Fitting a nanobody to a tRNA adenosine deaminase

The target is tRNA(adenine(34)) deaminase from a Gammaproteobacteria bacterium, an enzyme that converts adenosine to inosine in tRNA.

Target sequence: MNNDFYMEKCIKLAKLGMSLGEVPVGAAIIIDNKIISESYSSSIMLNDPTAHAEIIAIRNASKAVNNYRILNSFLYTTLEPCIMCLGAISEARIKKIIYGAKSEDNIELSDKILILKKHFKLDHIPEIIGGIREDECSALLKGFFSKKR

Starting nanobody: QVQLVESGGGSVQAGGSLRLSCAASGYTSRIVAMGWFRQAPGKEREGVAALIRYVDSTYYADSVKGRFTVSLDNAKNTVYLQMNSLKPEDTALYYCAAKRLLDGIFLDPDSYDYWGQGTQVTVSA

This is the structural model for those sequences.
Amino acid sequence: MNNDFYMEKCIKLAKLGMSLGEVPVGAAIIIDNKIISESYSSSIMLNDPTAHAEIIAIRNASKAVNNYRILNSFLYTTLEPCIMCLGAISEARIKKIIYGAKSEDNIELSDKILILKKHFKLDHIPEIIGGIREDECSALLKGFFSKKR
Amino acid sequence: QVQLVESGGGSVQAGGSLRLSCAASGYTSRIVAMGWFRQAPGKEREGVAALIRYVDSTYYADSVKGRFTVSLDNAKNTVYLQMNSLKPEDTALYYCAAKRLLDGIFLDPDSYDYWGQGTQVTVSA
């Protein structure tokens, strides 16, 4: 498993999206050490508030495997998934989440998932690995938002 | 508007090689991926190879893996398809295509926004 290799792909995707005016978040889905889908945040270009990098990656991977459940899949993303994306990840039966930058809310992703399990009957819980290339992923976001101010 | 112009098609014997080129012009700054598709007589158009610009990511149909290589020259806005170890079943009209969004499957022709006119590749036994 080469978490650094796949996160590098996501960082390049985030930079590509940023050059087109999107928030710099990139995502990829891997099955059996093969990249099944790659994406970046596209909410602005698509006029679609749900078009997060993770959602597009899940939609593309589901089409590629001809199944709305993407079994034995790893989702790489440059930013900790939001609540919408966590729901989609659970529905898709994603086995593992690997992310770069943490959310700035000071709440661990594992705790957020436990809340969802308890109160929203989340019946699939992915494994979680955070902090892969964290400083680089965080710097992209900070740089992007500082220029918008 | 984006215009795509293919070149490099022709006739070769089985086992031979060809290199296709596709020059993109017009409003190319929004093109994020490019691909090669082919259509043999009586068959549906199928994906051959695709790549995402600026990212080291390529996609290949199983039937061409190890034999074909897609590449891009960003300075010339030109995508190439190097076809080695050609077989008679590779005979087809080859199309270049470009897409503005990463949504959809990269080898699915319905995901692509702009198309070239095609260049014929004929591989004799």

The site spans a target helix running through Lys9 to Leu20, a strand from Ile35 to Tyr40, and further helical residues including Leu46, Asn60 and Lys63. Numbering is sequential along each chain, with no antibody scheme applied. Every structure and binding verdict here is computed rather than measured. Each mutant is built on the working design, the best so far, and compared with it.

1. What happens when Tyr54Gly removes a CDR2 ring that rests on the target's Leu16? The edit is computed to be unfavorable and is dropped. Glycine only grazes target Lys12, so lost hydrophobic contact is a likely cost in this setting.

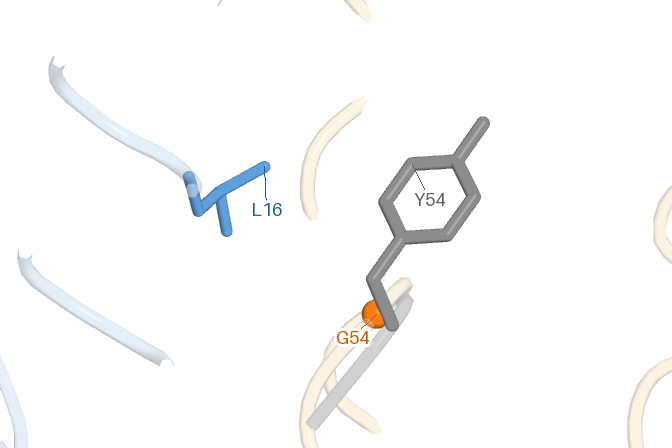
Tyr54Gly beside target Leu16, with the old side chain gray, the new one orange and target residues blue. The close-ups each come from a single predicted structure, whose polar contacts are dashed; a bond that most other predictions lack is treated as absent in the text.

2. In CDR3, Arg100 only brushes the target's Tyr40. Does Arg100Asn matter? It is computed to be neutral, and arginine stays. Asparagine makes the same faint contact, suggesting that this charge contributes little.

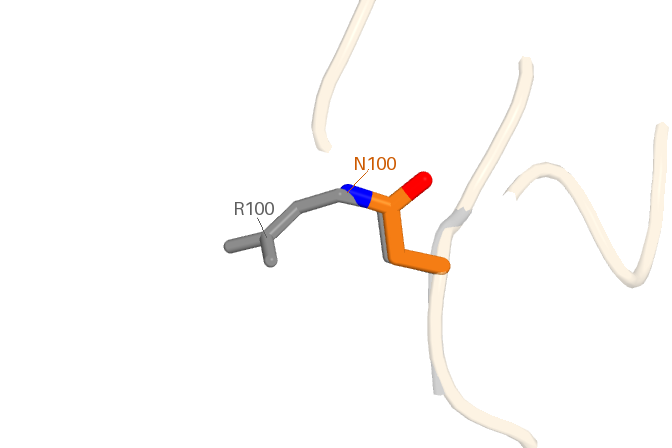
Arg100Asn, with no target residue near enough to draw.

3. Next door, Leu101 lies against the target's Met45 and Leu46. How does the polar edit Leu101Asn fare? Computed to be favorable, it enters the working design. Asparagine keeps only the Leu46 contact, while framework Lys65 no longer sits near the like-charged target Lys34. Reduced repulsion might help, but the local contacts do not explain the gain.

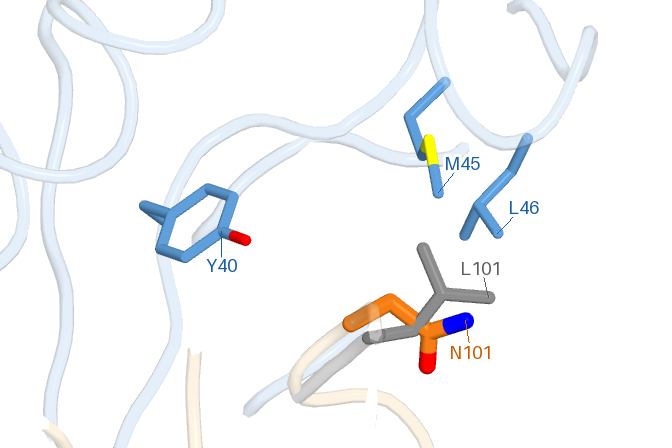
Leu101Asn with target Tyr40, Met45 and Leu46.

4. What about Tyr54Val, Ile105Pro and Phe106Leu together, where the old residues meet target Leu16, Lys63 and, faintly, Glu38, respectively? The trio is computed to be favorable and is kept. Val54 and Pro105 retain those partners, Leu106 has no steady one, and binder Asp103 replaces Asn101 against Leu46. The lysine pairing returns, so it is probably not decisive. No single edit can be credited.

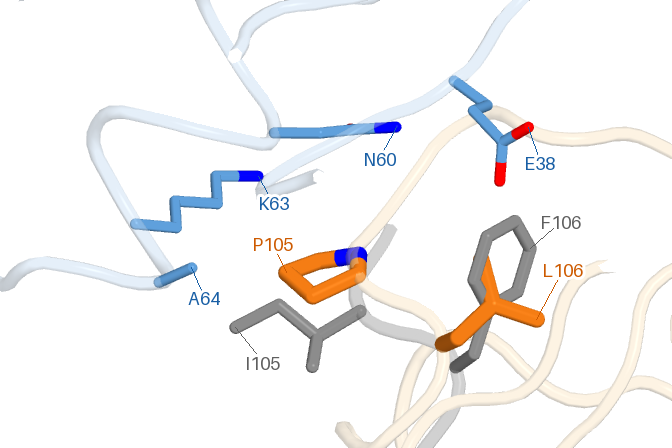
Ile105Pro and Phe106Leu with target Glu38, Asn60, Lys63 and Ala64.

5. Ile52 contacts target Glu38, and Asn101 now meets Met45. Leu102 lies on target Ser39 and Tyr40, its backbone hydrogen-bonded to Asn60. Do Ile52Tyr, Asn101Tyr and Leu102His suit these spots? They are computed to be strongly unfavorable and are discarded. No reliable binding position emerges, perhaps because three new rings crowd the interface.

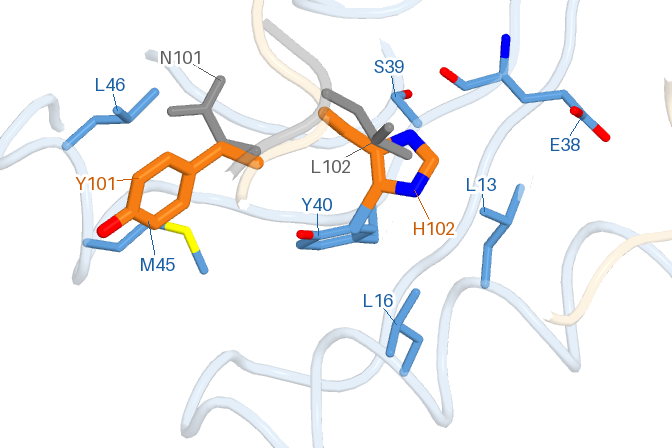
Leu102His and Asn101Tyr with target residues including Ser39, Tyr40, Met45 and Leu46.

6. How does CDR3 respond to Asn101Ala, Gly104Thr and Pro105Ile, given that Asn101 touches target Met45, Gly104 bonds through its backbone to Asn60, and Pro105 rests on Lys63? The mutant is computed to be highly unfavorable and is set aside. The Met45 contact and Asn60 bond survive, and Ile105 trades Lys63 for packing and a backbone bond with Asn60. However, binder Asp56 loses its backbone bond to target Lys9. A branched residue at 104 may strain the loop, though that is not isolated.

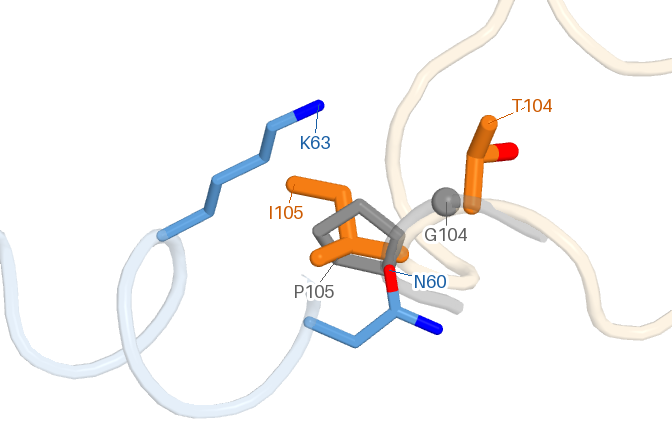
Pro105Ile and Gly104Thr with target Asn60 and Lys63.

7. Ile52 sits on target Glu38, Leu102 on Ser39 and Tyr40, and Asp103 on Leu46. What follows from Ile52Val, Leu102Tyr and Asp103Thr? The combination is computed to be very unfavorable, so the working design stands. The model cannot place the binder confidently, and a ring at 102 is again one suspect.

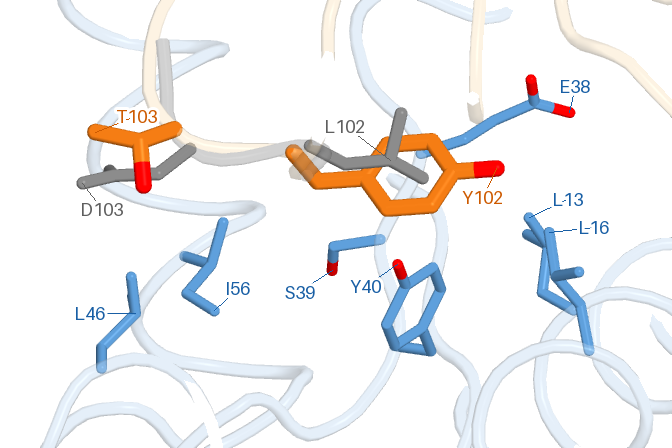
Leu102Tyr and Asp103Thr with target residues including Ser39, Tyr40, Leu46 and Ile56.

8. Val55 nestles against target Lys12 and Leu13, Ser57 hydrogen-bonds to Lys9 and Glu38, and Leu102 and Gly104 both bond to Asn60. What comes of Val55Ile, Ser57Phe, Leu102Trp and Gly104Arg? Computed to be strongly unfavorable, all four are dropped. The complex has no dependable arrangement, plausibly because added bulk obstructs both loops and phenylalanine lacks serine's hydroxyl.

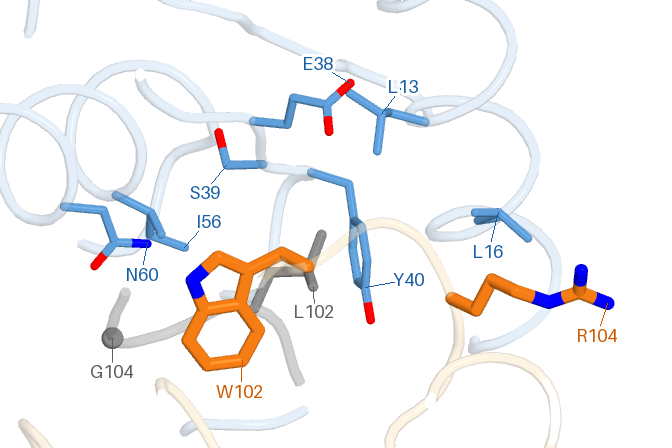
Leu102Trp and Gly104Arg with target residues including Ser39, Tyr40, Ile56 and Asn60.

9. Asp56 and Ser57 bond to target Lys9, with Ser57 also reaching Glu38, while Asp103 touches Leu46 and Gly104 bonds to Asn60. How do Asp56Ser, Ser57Asp, Asp103Tyr and Gly104Pro compare? This set is computed to be highly unfavorable and is rejected. Its placement is uncertain. Asp57 could repel Glu38, and proline has no backbone NH to donate.

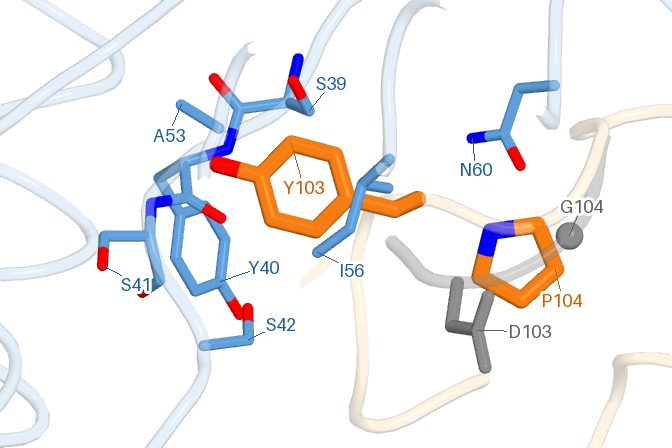
Asp103Tyr and Gly104Pro laid onto the earlier design's pose, with target residues including Tyr40, Ile56 and Asn60.

10. CDR1's Arg30 leans on target Leu20, Arg100 skims Tyr40 and Met45, Asn101 meets Met45, and Leu102 covers Ser39 and Tyr40. What do Arg30Tyr, Arg100Trp, Asn101Ser and Leu102Lys bring? The result is computed to be very unfavorable, and none is kept. No trustworthy complex is predicted, and burying a charge at 102 is one possible cause.

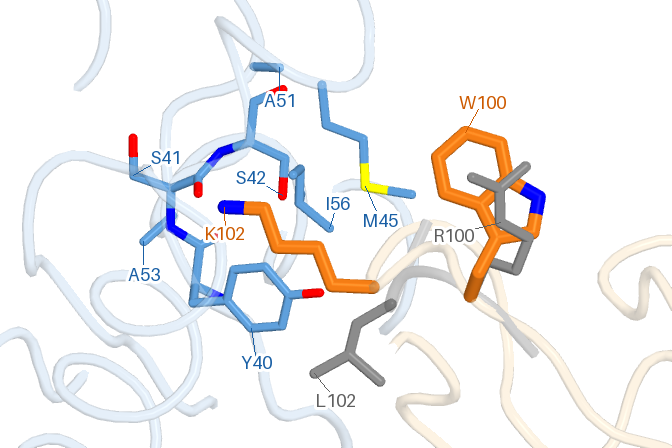
Leu102Lys and Arg100Trp laid onto the earlier design's pose, with target residues including Tyr40, Met45 and Ile56.

11. Arg30, Val54, Asp103 and Pro105 contact target Leu20, Leu16, Leu46 and Lys63, respectively. Where do Arg30Ile, Val54Gly, Asp103Glu and Pro105Leu lead? Together they are computed to be favorable, giving a new working design. Leu105 spreads across target Asn60, Lys63 and Ala64, Glu103 holds Leu46, binder Val32 gains Tyr40, and the lysine pairing disappears. Ile30 and Gly54 make only faint contacts. Glycine at 54 was unfavorable alone, so broader packing elsewhere may compensate.

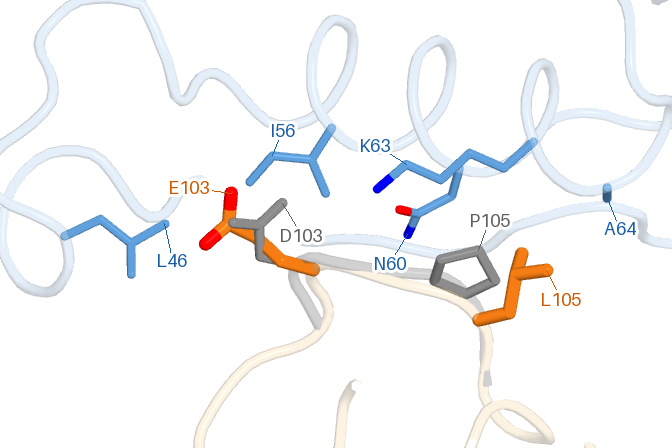
Asp103Glu and Pro105Leu with target Leu46, Ile56, Asn60, Lys63 and Ala64.

12. With Val55 tucked against target Lys12 and Leu13, what does Val55His do? It is computed to be unfavorable, and valine stays. Histidine touches target Lys9, Leu13 and Leu16 and bonds to Glu38, while binder Asp56 gains a salt bridge to Lys9. Yet binder Val32 loses Leu16 and Tyr40, and Ile52 loses Glu38. The ring seems to gain its contacts at its neighbors' expense.

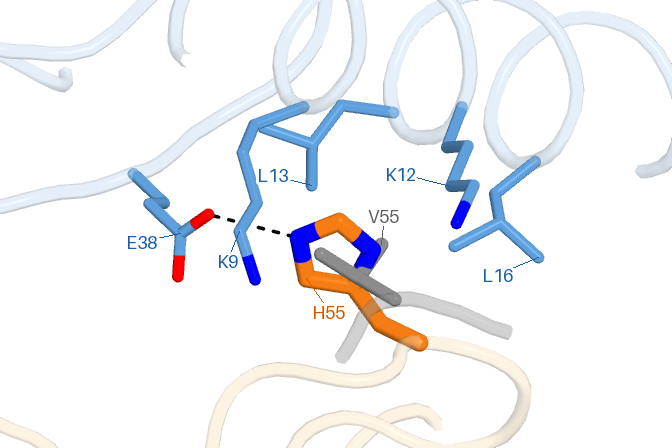
Val55His with target Lys9, Lys12, Leu13, Leu16 and Glu38.

13. Val32 rests on target Leu16 and Tyr40, Tyr59 bonds to Glu38, and Gly104 bonds to Asn60. How do Val32Trp, Tyr59Lys and Gly104Ser perform? They are computed to be strongly unfavorable and go no further. The binder finds no convincing position. Tryptophan may be too large, though the other edits could share the blame.

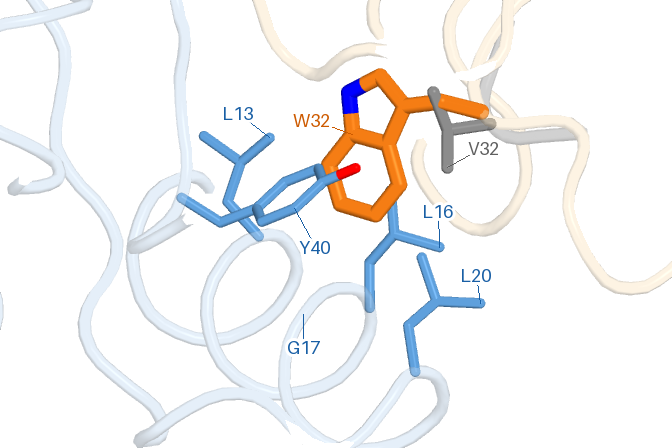
Val32Trp laid onto the earlier design's pose, with target residues including Leu16, Leu20 and Tyr40.

14. Ser57 hydrogen-bonds to target Lys9 and Glu38. What is the effect of Ser57Val alone? This edit is computed to be highly unfavorable, so serine remains. Valine merely rests on Lys9; binder Tyr59 gains packing with Glu38, and Glu103 loses Leu46. Losing both hydroxyl bonds probably explains much of the drop.

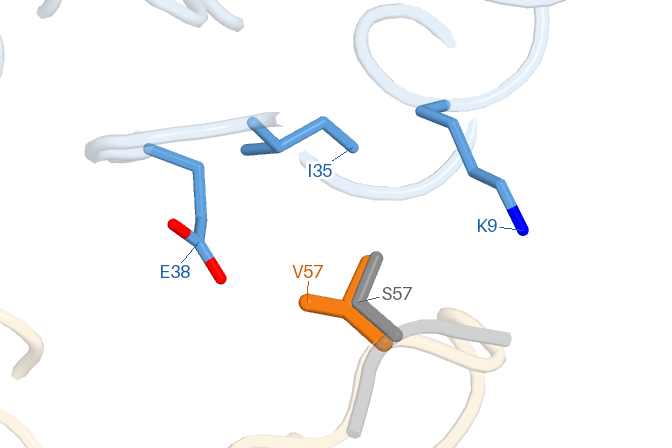
Ser57Val with target Lys9, Ile35 and Glu38.

15. Ser57 bonds to target Lys9 and Glu38, Glu103 touches Leu46, Leu105 spans Asn60, Lys63 and Ala64, and Leu106 has no steady partner. What of Ser57Thr, Glu103Phe, Leu105Ile and Leu106Ser? The mutant is computed to be very unfavorable and is discarded. Thr57 keeps both bonds, Phe103 adds target Ile56, Ile105 loses Asn60, and Ser106 stays unengaged. These modest shifts do not explain so large a decline.

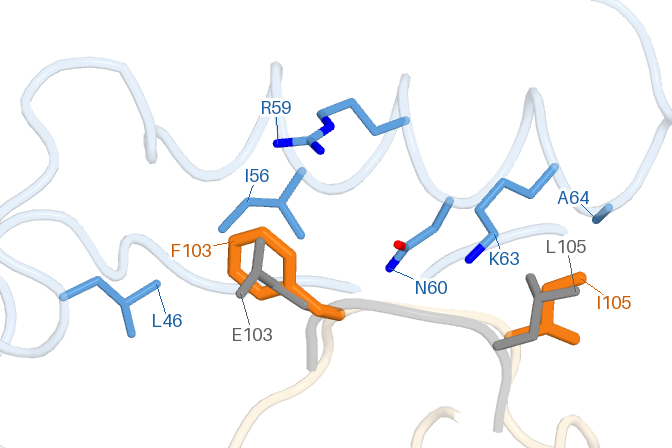
Glu103Phe and Leu105Ile with target residues including Leu46, Ile56, Asn60, Lys63 and Ala64.

16. Ser29 grazes target Leu20, while Ser57 and Leu105 keep the partners just described. How do Ser29Gly, Ser57Thr and Leu105Ile fare? They are computed to be unfavorable and are not adopted. Gly29 still grazes Leu20, and Thr57 keeps its bonds while pressing on target Ile35 and Glu38. Ile105 retains only Lys63. Either branched side chain may fit less well.

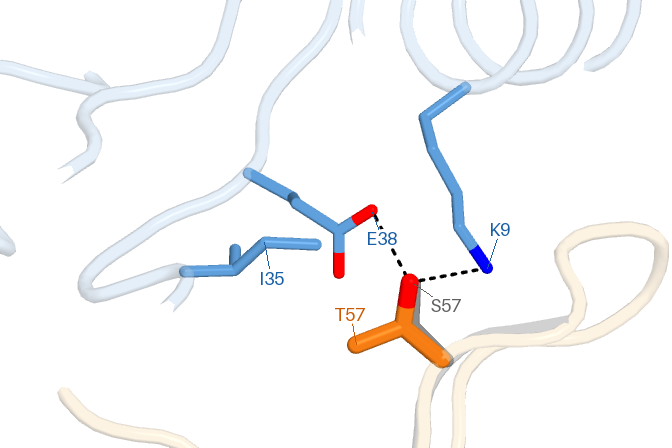
Ser57Thr with target Lys9, Ile35 and Glu38.

17. Arg53 only skims target Leu16. Does Arg53Met make a difference? It is computed to be about neutral, and arginine is retained. Methionine makes equally light contact, suggesting a peripheral position.

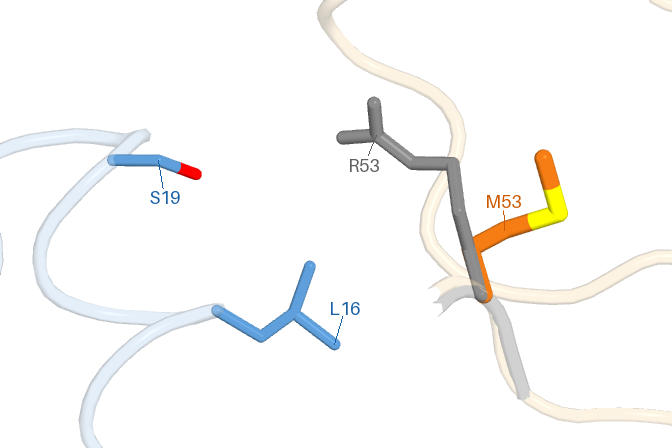
Arg53Met with target Leu16 and Ser19.

The best design is mutant 11, computed to be far more favorable than the start, with a confidently predicted interface. Its net edits are Arg30Ile, Tyr54Gly, Leu101Asn, Asp103Glu, Ile105Leu and Phe106Leu.

Final nanobody: QVQLVESGGGSVQAGGSLRLSCAASGYTSIIVAMGWFRQAPGKEREGVAALIRGVDSTYYADSVKGRFTVSLDNAKNTVYLQMNSLKPEDTALYYCAAKRNLEGLLLDPDSYDYWGQGTQVTVSA

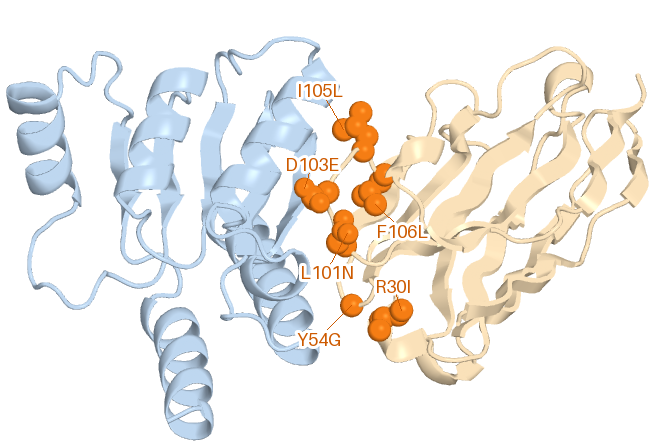
The whole final complex, with the target pale blue, the binder pale orange and side chains that differ from the start as orange spheres.

For this target, the predictions favor a small hydroxyl at binder position 57, bonded to target Lys9 and Glu38. Binder Asp56 supports it with a backbone bond to Lys9 and a salt bridge to Lys12, and Tyr59 with another bond to Glu38. Compact hydrophobic residues at binder positions 32, 52 and 55 cover target Leu13, Leu16 and Tyr40.

In CDR3, the predictions favor Leu102 against target Ser39 and Tyr40, Gly104 bonded to Asn60, and Leu105 across Asn60, Lys63 and Ala64, with polar Asn101 and Glu103 beside target Leu46. They argue against valine at 57 and histidine at 55. Replacing Leu102 or Gly104 also looks risky, although those edits always came with others.